# Nanobody design against a YxcD family protein

The nanobody covers a largely helical surface of a YxcD family protein from Alicyclobacillus, where aspartates and arginines lie near an exposed phenylalanine. All structures and binding outcomes here are computed predictions, not laboratory measurements.

Target sequence: MFGRNRRDFELSEPDIADACCDFIANRLGCMPQDVLVQLTFSDEDGFGAEITVRGIREKPMQQLDLIDAIQEYVADRDRFRGGDSGVTHVELQFAEHRGVYAIVQFL

Starting nanobody: QVQLVESGGGLVQAGGSLRLSCAASGRTDGIKLMGWFRQAPGKEREFVAVVGWYSGLPDYAHSVKGRFTISRDNAKNTVYLQMNSLKPEDTAVYYCAVAGYGPDYEYYLYWGQGTQVTVSS

Co-folded model of the target and the binder:
């Protein structure tokens, strides 16, 4: 532990989509498997997600919603592991070969 | 309000395998995470593995990564722990655990009664 920072790690596009499914399902009172998430990125609008629930389009997620979803996802798992759910920093990234991904750092 | 029933524990020789099961019943609509902890004699309970109830995304304690596999069957409200390459230090009571949020968004964590796993050398 001495000389090591708290771990940085990455969430892939599928991991972020799962976090968004959990986030939306919890707020709409539905099952995550009913939620379809399509992550988006553009230079003009930044990061977001198109949301469909049981074939019906819902309000899209904006960048802050994605960050909130990722933070909740990580915090829930950390709490389960017995951790104190620490503050996280989330940076959304895009690369043509990877799509959307996130770098998560415990502070 | 959630009842957990573990099974599959027992005695096995080192290098062997066991599969634990945990069935959830009752109010399951708020569950987000399900997983396993263990407690060896004289030690504190420690995290083993977790899976997202709906997402299926797993995570593991470092000491079991590569040897244990967690999975779920949502149709049966059941989570499994496949334990391979067992070592004497895996000897413990294994507890199923479920976490989620109630209607008032309060976090909860419930435990099963535990199942004994004994790995002999």
């Amino acid at each position: 532990m001495f000389g090591r920072n708290r771990r940085d790690f990455e969430l892939s596009e599928p991991d972020i989509a799962d976090a968004c499914c959990d986030f939306i399902a919890n707020r709409l009172g539905c099952m995550p498997q009913d939620v379809l998430v399509q992550l988006t990125f553009s230079d003009e609008d930044g990061f977001g997600a198109e949301i469909t629930v049981r074939g019906i389009r819902e309000k899209p997620m904006q960048q802050l919603d994605l960050i909130d979803a990722i933070q909740e996802y990580v915090a829930d798992r950390d709490r389960f592991r017995g951790g104190d759910s620490g503050v996280t920093h989330v940076e959304l990234q895009f690369a043509e070969h990877r799509g959307v991904y996130a770098i998560v750092q415990f502070l | 309000q959630v009842q957990l029933v573990e099974s599959g524990g027992g005695l096995v020789q080192a290098g062997g395998s066991l599969r634990l099961s945990c069935a959830a019943s009752g109010r399951t609509d708020g569950i987000k995470l399900m997983g396993w902890f263990r407690q060896a004699p004289g030690k504190e309970r420690e995290f083993v593995a977790v899976v997202g109830w709906y997402s299926g995304l797993p995570d593991y304690a470092h000491s079991v990564k590569g040897r244990f596999t967690i999975s779920r069957d949502n149709a049966k409200n059941t989570v499994y722990l496949q334990m391979n390459s067992l070592k004497p230090e895996d000897t413990a009571v294994y507890y199923c655990a479920v976490a989620g949020y109630g209607p008032d968004y309060e976090y909860y964590l419930y435990w099963g009664q535990g199942t004994q796993v004994t790995v002999s050398s």

Numbering runs sequentially along each chain rather than following an antibody scheme. At the start, binder Leu33, Phe37, Phe47, Val50, Ala97, Ala99 and Leu109 surround target Phe80. Each mutant is made from, and compared with, the parent, meaning the best design so far. Residues belong to the binder unless marked as the target's.

## 1. Y54P + D59Y + A97Y

In CDR2, Tyr54 rests on target Pro32 and Asp59 forms a salt bridge with target Arg81; in CDR3, Ala97 meets target Phe80. The mutant is predicted to diminish binding sharply, and no reliable pose emerges. A lost charge pair, a proline-strained loop or crowding around the phenylalanine could each contribute.

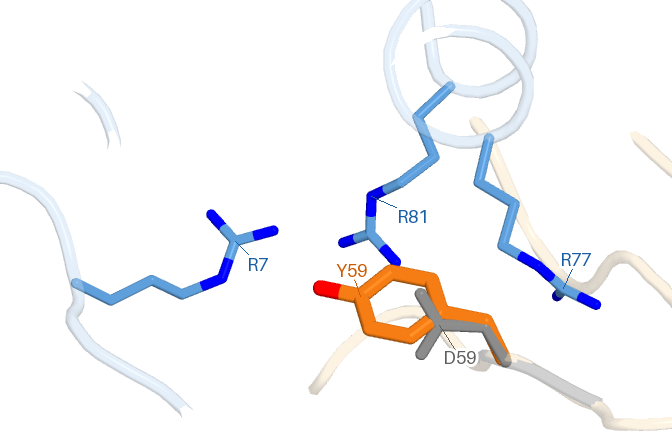
D59Y laid onto the parent's pose near target Arg7, Arg77 and Arg81, with the old side chain gray, the new one orange and target residues blue. Dashes in these pictures mark polar contacts in a single prediction; the text follows the consensus of the predictions, so the two can differ.

## 2. L33A + L57W + D59N

Leu33 in CDR1 contacts target Asp76, Arg77 and Phe80, Leu57 in CDR2 lies against target Arg77 with a backbone hydrogen bond, and Asp59 pairs with target Arg81. Predicted binding is greatly diminished. The binder cannot be placed confidently, but alanine probably leaves a cavity, and asparagine cannot keep the salt bridge.

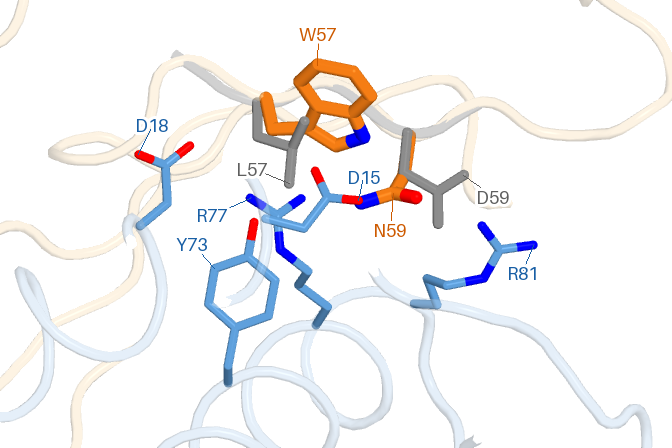
L57W + D59N on the parent's pose, with target Asp15, Tyr73, Arg77 and Arg81.

## 3. L33Y + G35D + L57F + Y105F

Leu33 and Leu57 both meet target Arg77, while Gly35 grazes target Phe80 and Tyr105 in CDR3 grazes target Asn26. Together the mutations are predicted to diminish binding severely. No dependable pose results; burying an aspartate beside the phenylalanine is one plausible cost.

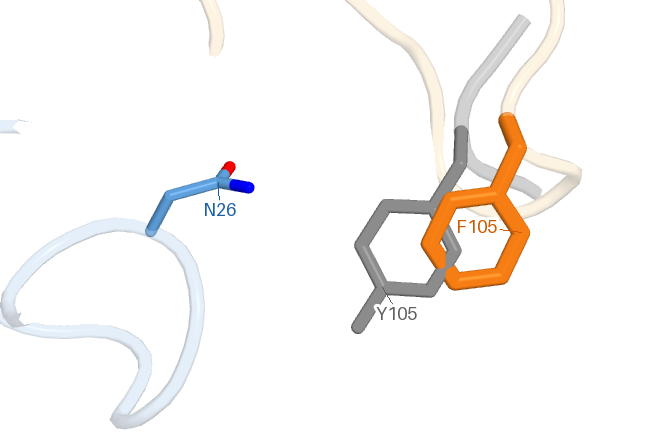
Y105F on the parent's pose, beside target Asn26.

## 4. K32R + S55T + L109Y

Lys32 in CDR1 just reaches target Asp22, Asn26 and Asp76, Ser55 in CDR2 touches target Asp18, and Leu109 in CDR3 lies on target Phe80. This mutant is predicted to diminish binding. Its placement is uncertain, though tyrosine may fit the phenylalanine pocket less well than leucine.

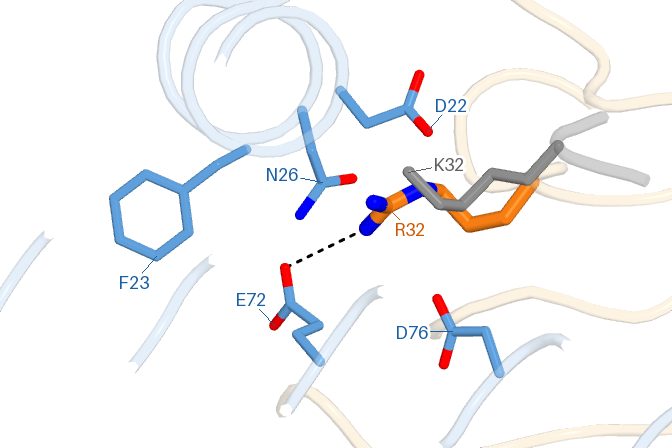
K32R near target Asp22, Asn26, Glu72 and Asp76.

## 5. L33V + Y54F + L57K

Leu33 and Leu57 sit against target Arg77, and Tyr54 against target Pro32. The prediction is diminished binding, with no settled pose. Lysine may repel the arginine, and the shorter valine may loosen the packing.

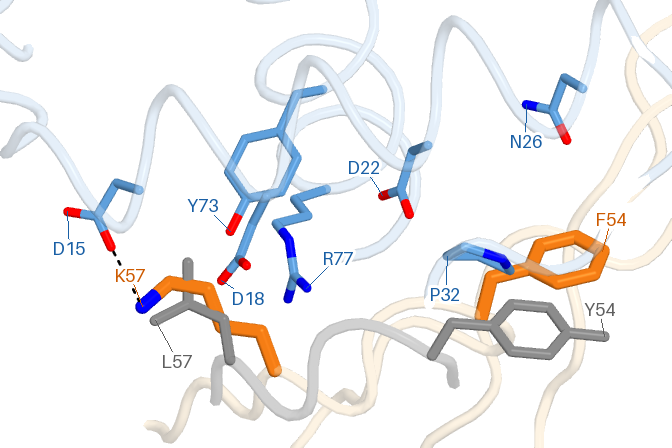
Y54F + L57K with target Asp18, Pro32, Tyr73 and Arg77.

## 6. K32Y + Y54F + L57F

Lys32 skims target Asp22 and Asp76, Tyr54 contacts target Pro32, and Leu57 contacts target Arg77. These aromatic replacements are predicted to diminish binding. The new contacts are unresolved, but removing a positive charge near acidic residues is a possible cause.

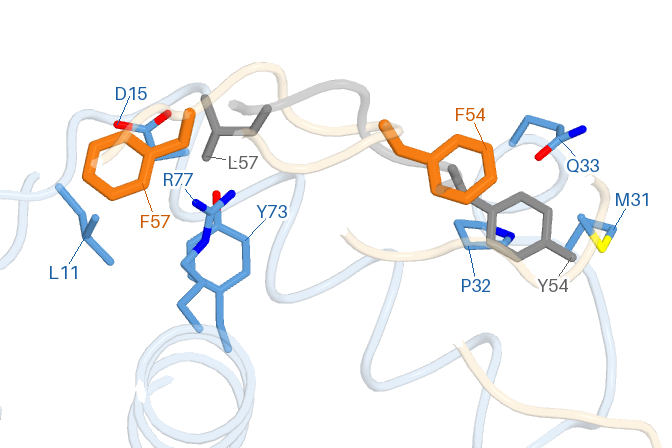
L57F + Y54F with target Leu11, Pro32, Tyr73 and Arg77.

## 7. G35N + Y105F + Y107D

Gly35 and Tyr105 lightly touch target Phe80 and Asn26, respectively, and Tyr107 in CDR3 leans on target Arg79. Modelled binding diminishes, and the pose is unreliable. Any attraction between aspartate and that arginine may be outweighed by repulsion from target Asp76 or crowding at position 35.

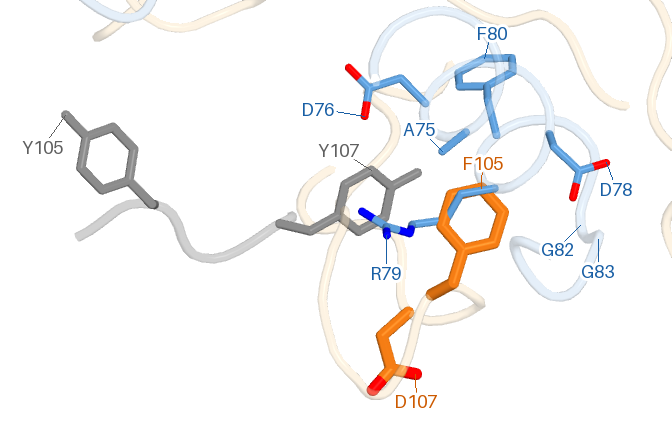
Y105F + Y107D on the parent's pose, near target Asp76, Asp78, Arg79 and Phe80.

## 8. D29E + L57W + P103V + Y107R

Asp29 in CDR1 and Pro103 in CDR3 make no lasting contact, while Leu57 lies on target Arg77 and Tyr107 on target Arg79. The combination is predicted to boost binding and becomes the parent.

Trp57 keeps the leucine's contacts and extends onto target Phe9, Leu11 and Tyr73, a hydrophobic patch suited to a broad ring. Arg107 forms a salt bridge with target Asp76, despite the like charge of target Arg79 nearby. Glu29 gains a backbone hydrogen bond to target Gln33, and Val103 remains unengaged. Elsewhere, Lys32 pairs with target Asp18 and Tyr101 leaves target Asp76. Added burial and charge pairing probably explain the gain, though no mutation is isolated. L57W also appears in mutant 2, where its companions may mask any benefit.

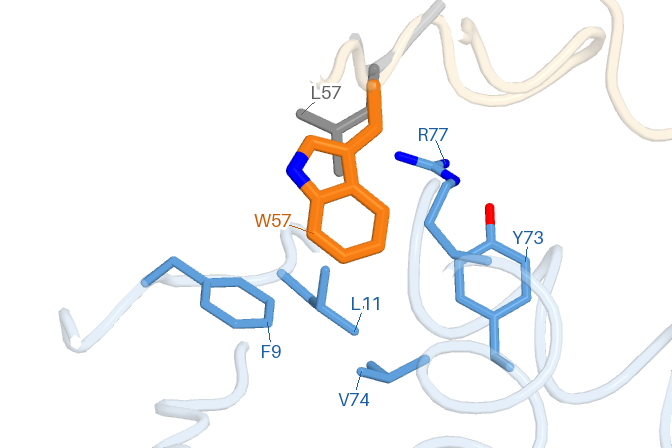
L57W with the old binder laid onto the new pose, among target Phe9, Leu11, Tyr73 and Arg77.

## 9. K32Y + L33A + Y105D + R107D

Lys32 now bridges target Asp18 and Asp22, and Arg107 pairs with target Asp76. Leu33 touches target Arg77 and Phe80, and Tyr105 lies along target Gly29 to Met31. Replacing them is predicted to diminish binding drastically. No clear pose survives, plausibly because salt bridges disappear and new negative charge faces an acidic region.

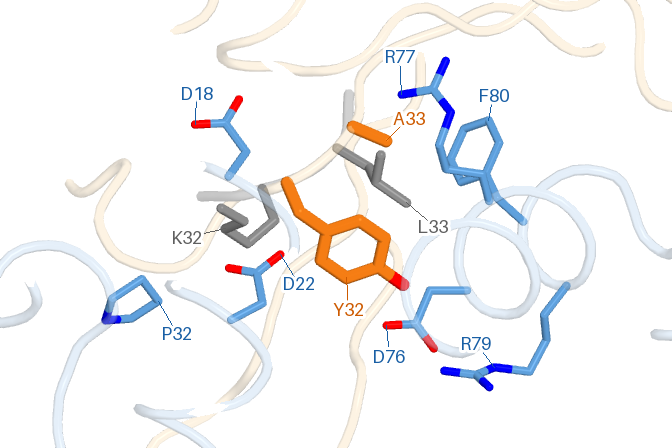
K32Y + L33A with target Asp18, Asp22, Arg77 and Phe80.

## 10. Y101Q + R107Y + L109V

In CDR3, Tyr101 contacts target Asn26 and Pro32, Arg107 pairs with target Asp76, and Leu109 covers target Phe80. Binding is predicted to diminish. Gln101 keeps a hydrogen bond to target Asn26 but loses the packing, Tyr107 returns to target Arg79, and Val109 has no steady contact. Lys32 also loses both salt bridges, so poorer packing and charge pairing may share the blame.

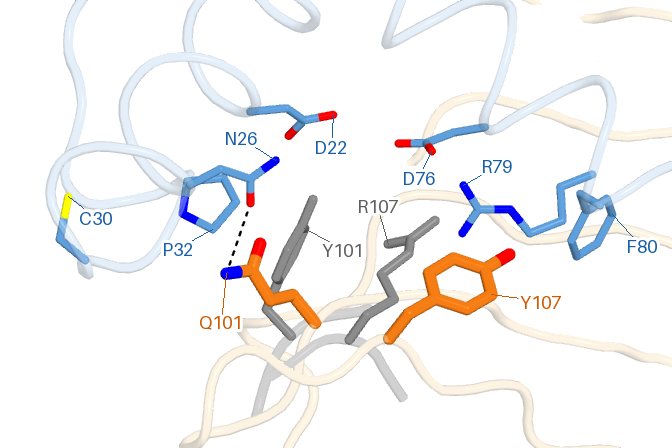
Y101Q + R107Y with target Asn26, Pro32, Asp76 and Arg79.

## 11. K32Y + G52Q + P58W + D59Q

Lys32 pairs with target Asp18 and Asp22, and Asp59 with target Arg81; Gly52 and Pro58 in CDR2 brush target Arg77. The mutant is predicted to diminish binding steeply and has no trustworthy pose. Losing salt bridges on both loops is a likely cause, perhaps compounded by added bulk.

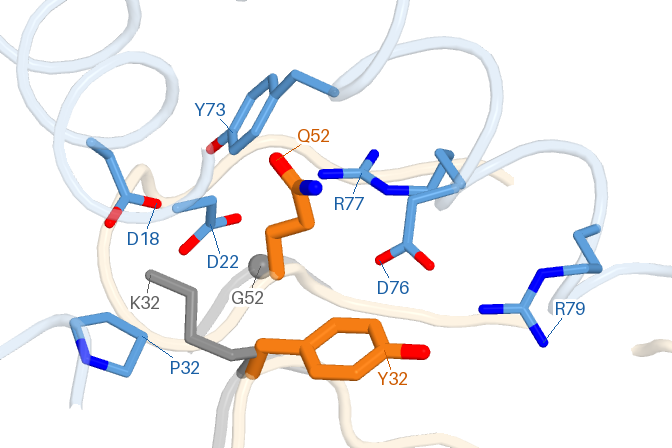
K32Y + G52Q on the parent's pose, near target Asp18, Asp22, Tyr73 and Arg77.

## 12. K32Y + W57Y + Y101F + Y105D

Lys32 holds target Asp18 and Asp22, Trp57 covers the hydrophobic patch, and Tyr101 and Tyr105 hydrogen-bond to target Asn26 and the target Gly29 backbone, respectively. Much diminished binding is predicted. The geometry is uncertain, but lost polar contacts and a smaller ring on the patch could both matter.

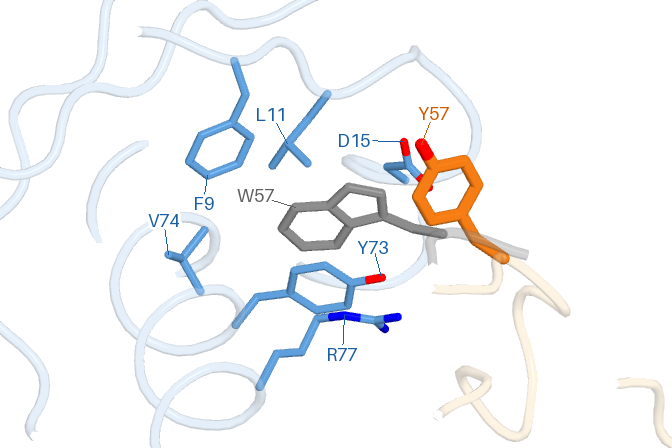
W57Y among target Phe9, Leu11, Tyr73 and Arg77.

## 13. G30Y + L33W + Y101M + Y105V

Gly30 in CDR1 grazes target Met31, and Leu33 meets target Arg77 and Phe80. Tyr101 contacts target Asn26 and Pro32, and Tyr105 follows target Gly29 to Met31. These changes are predicted to diminish binding.

Tyr30 settles on target Met31, and Trp33 adds contact with target Tyr73 and a hydrogen bond to target Asp76. However, Met101 retains only target Pro32, Val105 disengages, and Trp57 loses its backbone hydrogen bond to target Arg77. The losses apparently outweigh the gains.

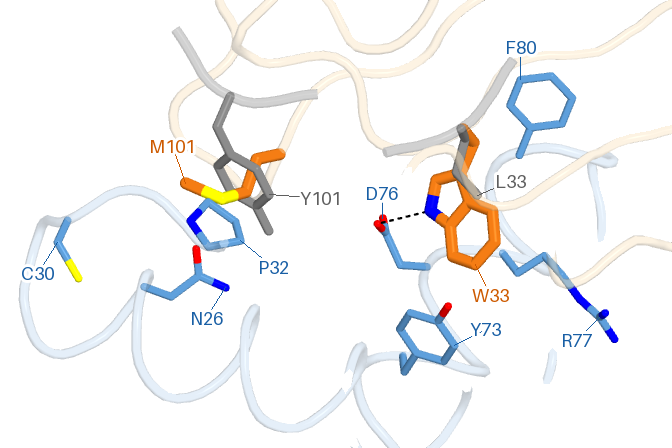
L33W + Y101M with target Asn26, Pro32, Tyr73, Asp76 and Phe80.

## 14. L33F + G35L + Y101F + L109A

Leu33, Leu109 and, marginally, Gly35 border target Phe80, while Tyr101 hydrogen-bonds to target Asn26. Computed binding diminishes greatly, leaving no credible pose. Enlarging two pocket residues while shrinking another may spoil the fit around the phenylalanine.

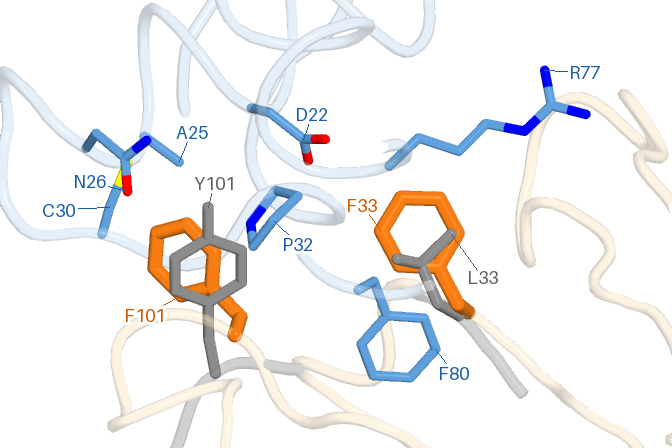
Y101F + L33F with target Asn26, Pro32, Arg77 and Phe80.

## 15. E29D + L33F + S55T

Glu29 has a backbone hydrogen bond to target Gln33, and Leu33 lies on target Arg77 and Phe80. Ser55 touches target Asp15 and hydrogen-bonds to target Tyr73. The trio is predicted to diminish binding heavily.

Asp29 loses its bond, Phe33 spreads onto target Tyr73 and Asp76, and Thr55 keeps the serine's hydrogen bond. Lys32 abandons target Asp18 and Asp22 for target Asp76, suggesting that a shift in CDR1 costs more than the extra packing returns.

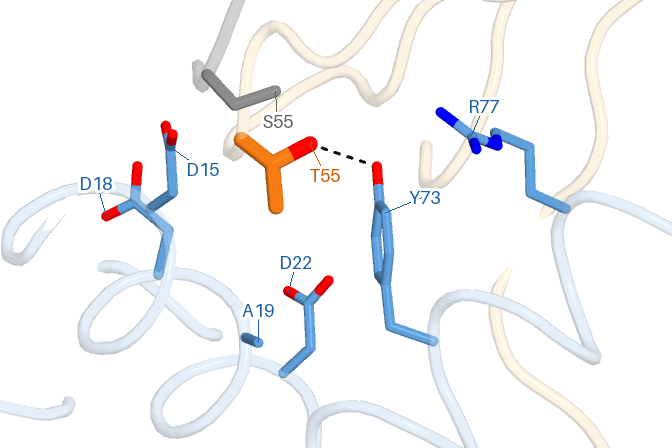
S55T near target Asp15, Asp18, Asp22 and Tyr73.

## 16. E29I + Y54V + S55I + Y101W

Glu29, Ser55 and Tyr101 hydrogen-bond to target Gln33, Tyr73 and Asn26, respectively, while Tyr54 only skirts target Asp18 and Gln33. Binding is predicted to diminish by a wide margin. No firm pose is available, but greasier side chains probably suit this polar surface poorly.

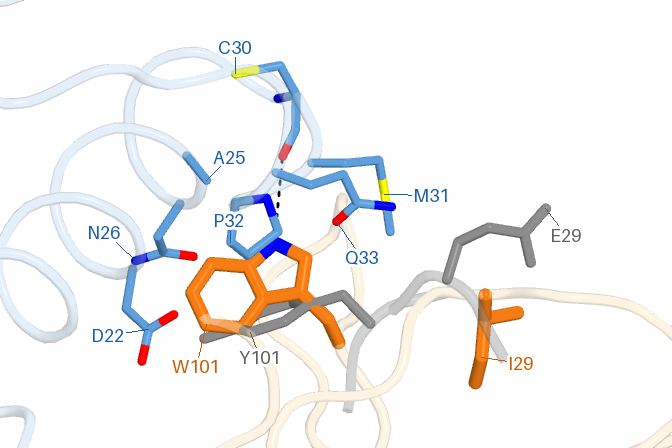
Y101W + E29I with target Asn26, Met31, Pro32 and Gln33.

## 17. L33V + D59Y + A97V + Y105E

Leu33 and Ala97 flank target Phe80, Asp59 pairs with target Arg81, and Tyr105 rests on target Gly29 to Met31. The mutations are predicted to diminish binding strongly, and the placement is doubtful. Every mutant lacking Asp59 fares this badly, hinting that its salt bridge matters, although it never changes alone.

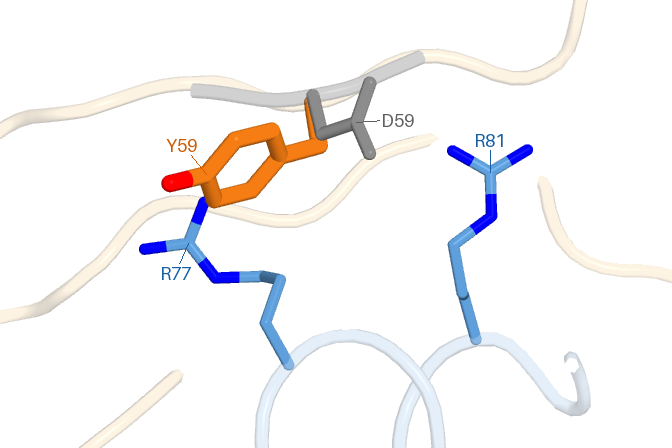
D59Y on the parent's pose, beside target Arg77 and Arg81.

## 18. Y54S + S55T + G102N

Tyr54 skirts target Asp18 and Gln33, Ser55 contacts target Asp15 and Tyr73, and Gly102 in CDR3 brushes target Met31. This mutant is predicted to boost binding, and all three mutations carry forward.

Ser54 hydrogen-bonds to target Asp18, and Thr55 nestles against target Pro14 and Asp15, hydrogen-bonding to the latter. Asn102 remains marginal. Tyr105 shifts onto target Ala25 and bonds to the backbone of target Asp22 and Asn26, while Lys32 and Tyr101 release target Pro32. Short hydroxyl side chains seem to suit the acidic helix. S55T also occurs in mutants 4 and 15, so any benefit from it may depend on context.

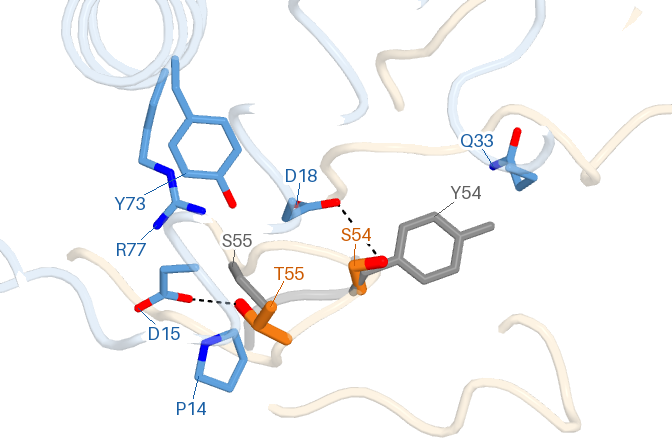
S55T + Y54S with target Pro14, Asp15, Asp18 and Tyr73.

## 19. K32Q + V50D + S54K + A99Y

Lys32 bridges target Asp18 and Asp22, and Ser54 bonds to the former. Val50 in CDR2 and Ala99 in CDR3 line the pocket for target Phe80. The result is sharply diminished predicted binding.

Asp50 gains salt bridges to target Arg77 and Arg81, Lys54 reaches target Cys21 and the backbone of target Pro32, and Tyr99 adds contact with target Asp76. Yet Gln32 cannot form the lysine's salt bridges, and Phe47 loses target Phe80. The new pairs probably fail to repay these losses and the cost of burying a charge.

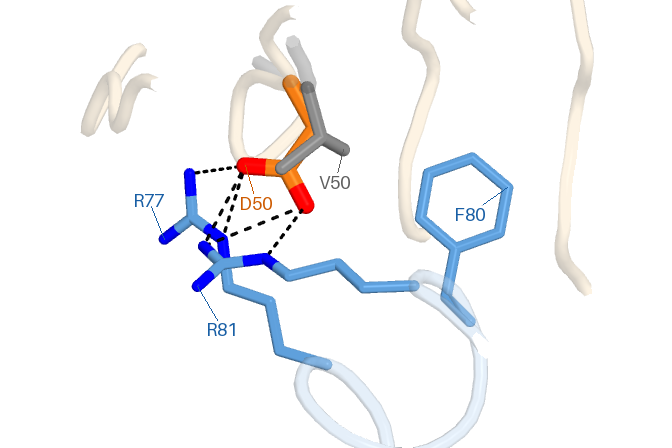
V50D beside target Arg77, Phe80 and Arg81.

## Final design

Mutant 18 is the best overall, carrying D29E + Y54S + S55T + L57W + G102N + P103V + Y107R. It is predicted to bind far better than the starting nanobody, with moderate confidence in the modelled interface.

Final sequence: QVQLVESGGGLVQAGGSLRLSCAASGRTEGIKLMGWFRQAPGKEREFVAVVGWSTGWPDYAHSVKGRFTISRDNAKNTVYLQMNSLKPEDTAVYYCAVAGYNVDYERYLYWGQGTQVTVSS

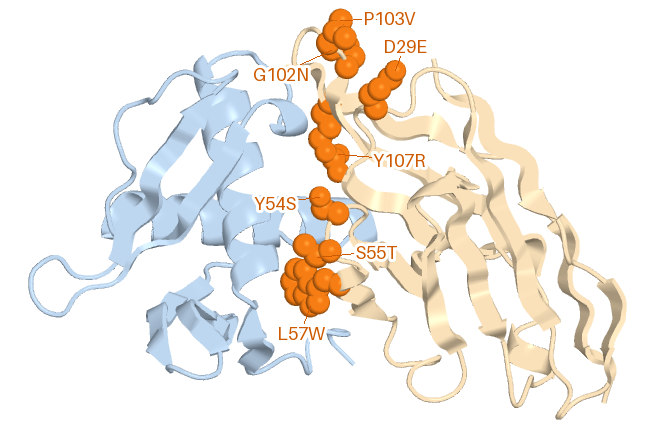
The final complex, with the target pale blue, the binder pale orange and side chains that differ from the start as orange spheres.

## What this target wants from a binder

Because mutations always come in groups, preferences at single positions are inferences. The predictions favor a nonpolar pocket around target Phe80, built from aromatic Phe37 and Phe47, aliphatic Leu33, Val50 and Leu109, and small Ala97 and Ala99. Beside it, they favor a broad ring, Trp57, over target Phe9, Leu11, Tyr73 and Arg77.

Around that core, the favored charges complement the target's: Lys32 for target Asp18 and Asp22, Asp59 for target Arg81, and Arg107 for target Asp76. Small hydrogen-bond donors, Ser54 and Thr55, suit target Asp18 and Asp15, while Tyr105 supplies packing and hydrogen bonds near target Asn26.

The predictions argue against resizing Leu33, filling the space at Gly35, adding charge or bulk to the pocket, or gaining contacts at the expense of the established salt bridges.